# Exploring a minibinder against a Chloroflexota peptidase A2 domain protein

The target is a peptidase A2 domain-containing protein from unclassified Chloroflexota.

Target sequence, possibly a single domain of the protein: MISPYSTDYFPAAPTIEVNLGLPYETFRNGLLLAFVDTGADATIVPTRYLVELDAPIDNHKYARSQWGERRMVDIYVLDIGIGDSRILSVETIGDASGEEIVLGRDVLNKLILTLNGPNQFLELRA

Starting minibinder: MTEIENFVKWLIFKILRYLNKKGVKVEKDNIKIENPEEWYEKMEKGEGGKIPFEDLDGEKYYALIKFLPKEEDAYYPEVNLKVEKQ

Every structure and outcome here comes from computational prediction, and none from a laboratory measurement.

## Round 1: Tyr75Gln

Mutating the binder's Tyr75 to glutamine weakens predicted binding. The tyrosine sits in a loop, lying against target Ile57, Asn59 and His60 and making a backbone hydrogen bond to Asn59. With glutamine, the model cannot place the binder reliably. A flexible, polar side chain may be a poor substitute for a broad aromatic ring here. The starting design remains the incumbent, the best design so far.

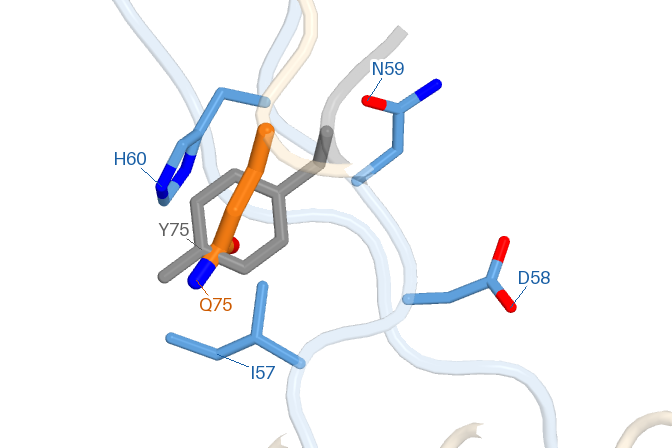
Tyr75Gln beside target Ile57, Asp58, Asn59 and His60, with the old side chain in gray, the new one in orange and target residues in blue. These views use one predicted model apiece and draw its polar contacts as dashes; the text counts only contacts that most of the models share.

## Round 2: Phe13Arg

With Phe13Arg, the modelled interaction gets much weaker. Phe13, on the binder's first helix, rests on Pro23 in a target loop, a favorable pairing of aromatic and proline rings. The arginine variant has no dependable docked position, plausibly because it brings a charge onto a nonpolar patch. Phenylalanine stays.

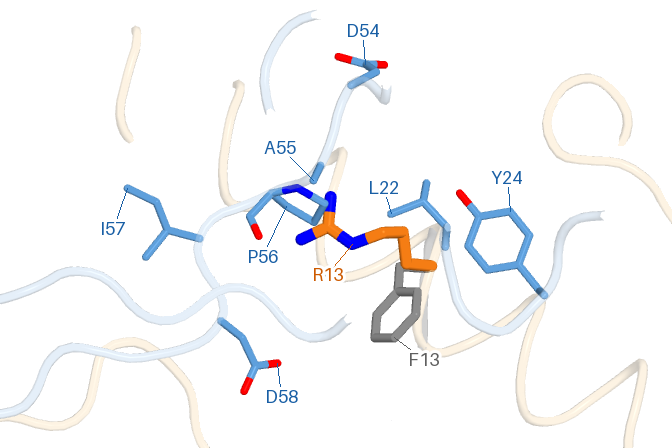
Phe13Arg laid onto the earlier design's pose, near target Leu22, Tyr24 and Asp54 through Asp58.

## Round 3: Tyr75Asn

Predicted binding is weaker with Tyr75Asn. The binder's asparagine preserves the backbone hydrogen bond to target Asn59, still touches Asn59 and His60, and even adds a hydrogen bond to His60. However, it no longer reaches Ile57. Together with the glutamine result, this suggests that the ring's nonpolar coverage is worth more than an extra polar contact. The incumbent is unchanged.

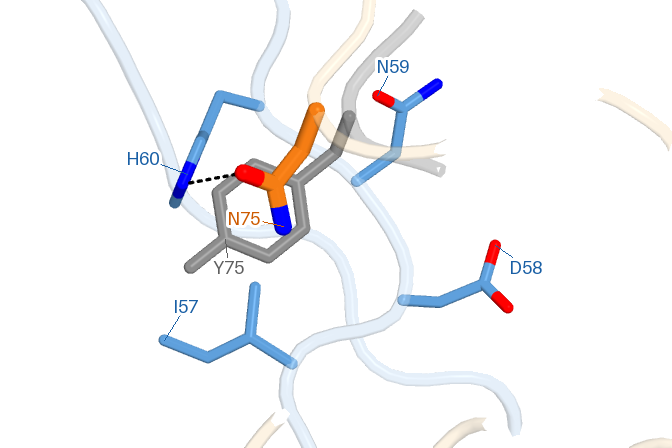
Tyr75Asn with target Ile57, Asp58, Asn59 and His60.

## Round 4: Phe13Lys + Leu16Ile

Phe13Lys + Leu16Ile makes the modelled interaction far weaker. In the incumbent, binder Phe13 covers target Pro23, while Leu16, a helical turn along, only grazes Tyr24. The variant's placement is too uncertain to read contacts from. Lysine is the natural suspect, since arginine at the same position also fared badly, but this pair cannot separate the two effects. Neither is kept.

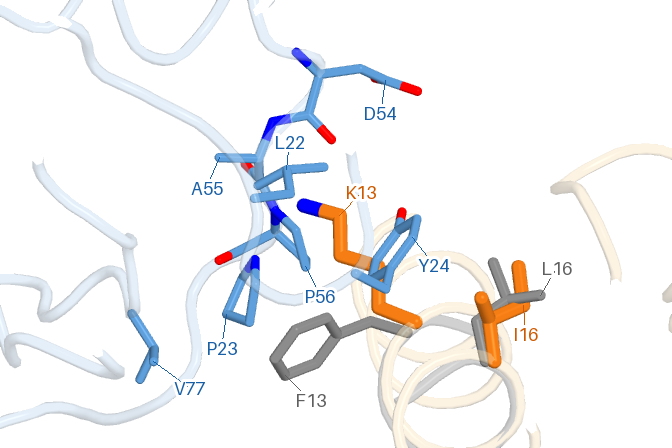
Phe13Lys + Leu16Ile laid onto the earlier design's pose, near target Leu22, Pro23, Tyr24, Pro56 and Val77.

## Round 5: Asn6Ile + Phe13Trp

Combining Asn6Ile + Phe13Trp gives weaker predicted binding. On the first helix, binder Asn6 touches target Pro56 and Ile57 and hydrogen bonds to the Ile57 backbone. Isoleucine cannot make that side-chain bond and holds no lasting contact. Trp13 keeps target Pro23, extends to Pro56 and Val77, and hydrogen bonds to Asp58.

Elsewhere, binder Trp10 and Tyr76 gain hydrogen bonds to target Asp58 and Asn59, respectively, while Lys9 loses its packing against Asp54 and Pro56, and Tyr75 leaves Ile57. The losses may outweigh the gains, though neither mutation can be blamed alone. Both are discarded.

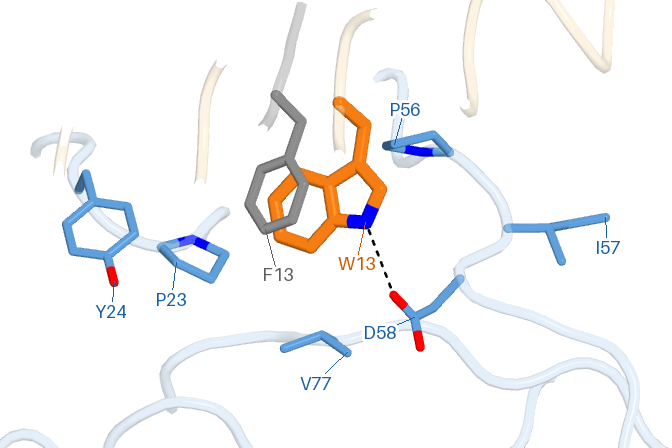
Phe13Trp among target Pro23, Tyr24, Pro56, Ile57, Asp58 and Val77.

## Round 6: Lys9Arg + Tyr75Asn

The modelled interaction weakens sharply with Lys9Arg + Tyr75Asn. Binder Lys9, on the first helix, lies against target Pro56 and forms a salt bridge with Asp54. Arginine retains the charge, yet no trustworthy complex emerges. Tyr75Asn was already unfavorable alone, and the steeper drop hints that the bulkier arginine tip adds a cost. The starting design stands.

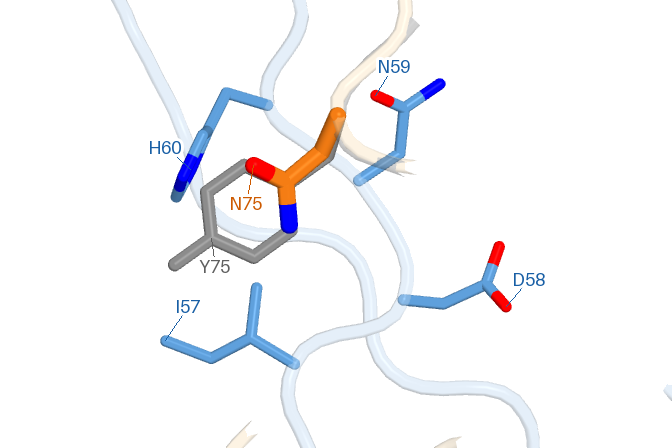
Tyr75Asn in the double mutant, beside target Ile57, Asp58, Asn59 and His60.

## Round 7: Leu16Ile + Tyr76Leu

Predicted binding is stronger with Leu16Ile + Tyr76Leu. Where binder Leu16 merely brushed target Tyr24, isoleucine settles against it, perhaps because branching nearer the backbone suits the approach to the ring. Leu76, in a binder loop, stays as marginal to target Ile57 and Asp58 as the tyrosine was. Binder Phe13 gains contact with target Glu25, and Tyr75 gives up its backbone hydrogen bond to Asn59.

Better packing at Tyr24 is a plausible explanation, but the credit belongs to the pair. Both mutations enter the new incumbent.

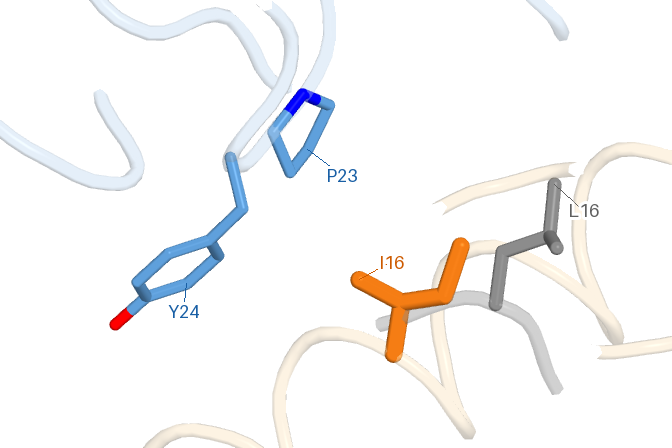
Leu16Ile next to target Pro23 and Tyr24.

## Round 8: Lys28Asn + Tyr75Asn

Lys28Asn + Tyr75Asn leaves predicted binding much weaker. In the incumbent, the binder's loop residue Lys28 makes a salt bridge with target Glu25, and Tyr75 lies on Ile57 and His60. The mutations remove both the charge and the ring, and the model finds no convincing arrangement. Losing the tyrosine probably contributes, as before, while the share of Lys28 is unresolved. The pair is dropped.

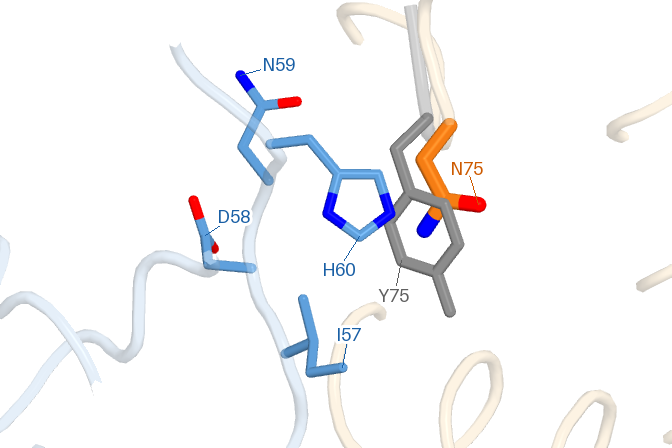
Tyr75Asn near target Ile57, Asp58, Asn59 and His60.

## Round 9: Asn6Tyr + Tyr75Arg

With Asn6Tyr + Tyr75Arg, the modelled interaction is far weaker. Binder Asn6 and Tyr75 both touch target Ile57, and the variant's docking is uncertain. Tyrosine may be too large to reproduce the close backbone hydrogen bond of Asn6, while arginine replaces the ring at 75 with a flexible, charged chain. Either could be responsible, and neither is adopted.

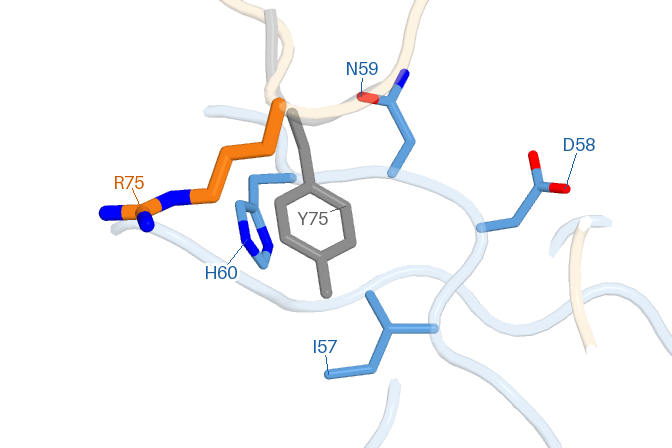
Tyr75Arg laid onto the earlier design's pose, beside target Ile57, Asp58, Asn59 and His60.

## Round 10: Asn6Arg + Arg17Lys

Predicted binding falls steeply with Asn6Arg + Arg17Lys. The incumbent's Arg17, on the first helix, lies across target Pro23, Tyr24 and Val77 and forms a salt bridge with Asp58. Lysine keeps the charge but offers less surface, and arginine at 6 may overshoot the Ile57 backbone that asparagine reaches. With no reliable structure for the variant, these remain guesses. The incumbent holds.

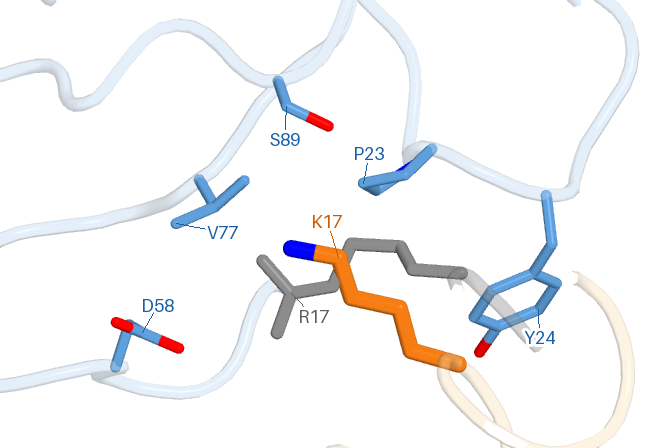
Arg17Lys with target Pro23, Tyr24, Asp58, Val77 and Ser89.

## Round 11: Lys9Leu

Lys9Leu makes the modelled interaction much stronger. Binder Lys9 touched target Asp54 and Pro56, with a salt bridge to the former, whereas leucine contacts only Pro56. Binder Arg17 also gains a hydrogen bond to target Ser89, and Lys28 loses its salt bridge to Glu25.

Exposed salt bridges often contribute little because water competes for both charges. A compact nonpolar side chain probably suits the proline ring better, which also fits the poor showing of the pair containing Lys9Arg. Leu9 joins the incumbent.

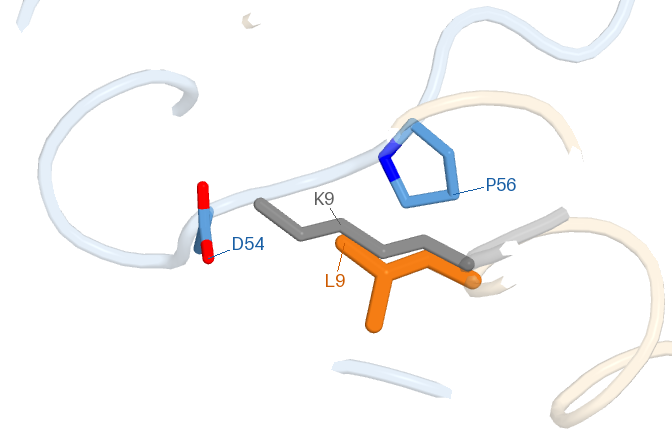
Lys9Leu beside target Asp54 and Pro56.

## Round 12: Phe13Tyr + Arg17Ile

Predicted binding is essentially unchanged by Phe13Tyr + Arg17Ile. Binder Tyr13 keeps the phenylalanine's contacts with target Leu22 and Pro23 and adds a hydrogen bond to Glu25. Ile17 still meets Pro23 and Tyr24, but loses Val77 and the hydrogen bond to Ser89. A gain may offset a loss, or both mutations may be nearly neutral. In this combination, at least, position 17 needs no charge. The incumbent retains Phe13 and Arg17.

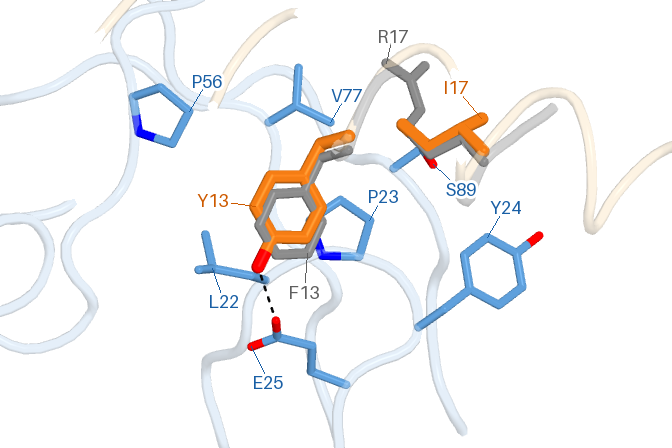
Phe13Tyr + Arg17Ile among target Leu22, Pro23, Tyr24, Glu25, Pro56, Val77 and Ser89.

## Round 13: Glu27Val

The modelled interaction becomes much weaker with Glu27Val. Glu27, in a binder loop, only skims target Tyr24, and valine makes no persistent contact. Yet the binder shifts on the target, parting its Trp10 from Pro56 and breaking the hydrogen bond from its Arg17 to Ser89. The local contacts do not explain this movement, so the effect may be indirect. Glutamate stays.

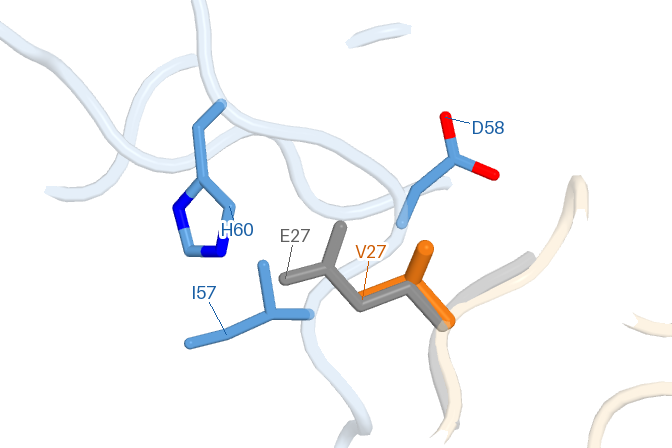
Glu27Val with the old binder laid onto the new pose, near target Ile57, Asp58 and His60.

## Round 14: Trp10Arg

Trp10Arg greatly weakens predicted binding. On the binder's first helix, Trp10 lies against target Pro56 and Asp58 and hydrogen bonds to Asp58. Arginine could in principle pair with that aspartate, but the model cannot settle on a complex. The rigid indole likely matters because it supplies both a broad nonpolar face and a hydrogen bond donor. Tryptophan is retained.

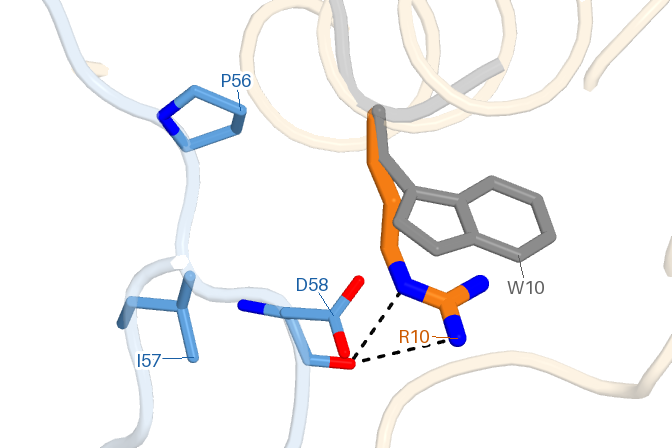
Trp10Arg beside target Pro56, Ile57 and Asp58.

## Round 15: Lys66Gln

Lys66Gln leaves the modelled interaction about where it was. Position 66 is on the binder's second strand, and neither side chain keeps contact with the target, so losing this charge appears to matter little. The mutation is not carried forward.

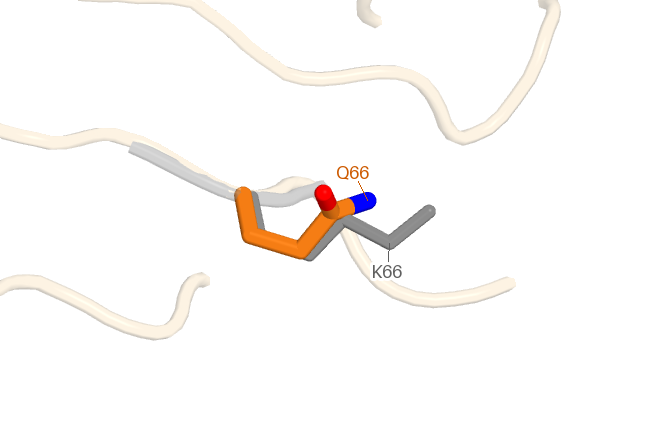
Lys66Gln, with no target residue close enough to be drawn.

## Round 16: Trp10Arg + Asn20Tyr

Predicted binding is far weaker for Trp10Arg + Asn20Tyr. Binder Asn20, further along the first helix, touches target Tyr24, where an aromatic partner might seem attractive. But the tryptophan's contacts with Pro56 and Asp58 are sacrificed, and the binder again lacks a credible placement. Trp10Arg alone did similar damage, so this says little about Tyr20 beyond its failure to compensate. Both are set aside.

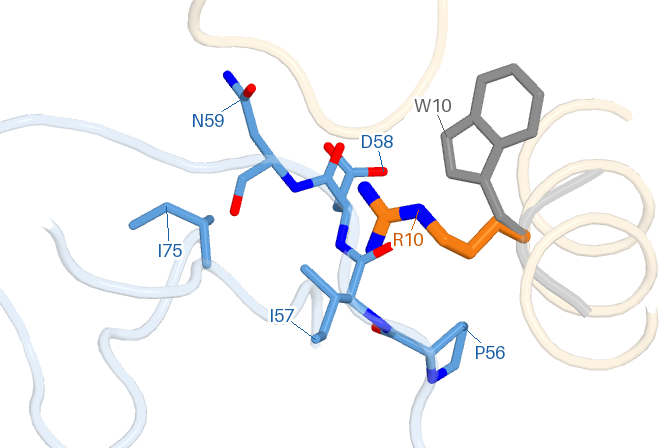
Trp10Arg laid onto the earlier design's pose, near target Pro56, Ile57, Asp58, Asn59 and Ile75.

## Round 17: Ile12Thr

With Ile12Thr, the modelled interaction gets weaker. Neither residue at this position on the binder's first helix stays in touch with the target, so interface contacts offer no explanation. The smaller, more polar threonine might support the helix or its packing within the binder less well. Isoleucine remains.

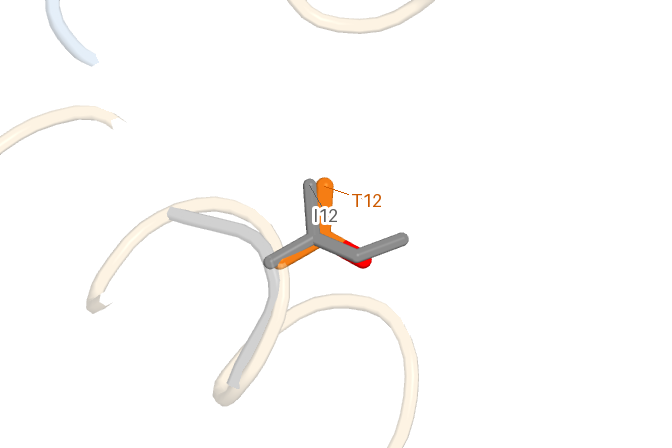
Ile12Thr, with no target residue near enough to be shown.

## What this target wants from a binder

The best design carries Lys9Leu + Leu16Ile + Tyr76Leu. Its predicted binding is much stronger than that of the starting design, and its interface is modelled with confidence.

Final sequence: MTEIENFVLWLIFKIIRYLNKKGVKVEKDNIKIENPEEWYEKMEKGEGGKIPFEDLDGEKYYALIKFLPKEEDAYLPEVNLKVEKQ

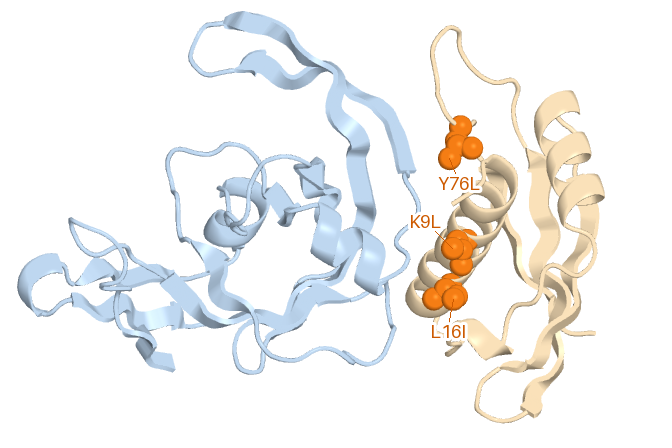
The final complex, with the target in pale blue, the binder in pale orange and side chains that differ from the start as orange spheres.

The predictions favor a helix presenting largely nonpolar side chains to two proline-containing patches. Around target Pro56, they favor leucine over lysine at binder position 9, and tryptophan at 10, which also hydrogen bonds to Asp58. Asn6 bonds to the Ile57 backbone and looks worth keeping, although it was only replaced in paired mutations. From its loop, binder Tyr75 covers target Ile57, Asn59 and His60, and no replacement tried matches it.

Around target Pro23 and Tyr24, the predictions favor an aromatic ring at binder position 13 and isoleucine at 16, the latter gained together with Leu76. Binder Arg17 spans this patch and reaches Val77 and Ser89, though isoleucine serves comparably when paired with Tyr13.

The modelled outcomes argue against trading the rings at binder positions 10, 13 and 75 for charged or polar, nonaromatic side chains, and against assuming that a salt bridge beats nonpolar packing. They also favor keeping binder Ile12 and Glu27, which matter despite little or no contact with the target.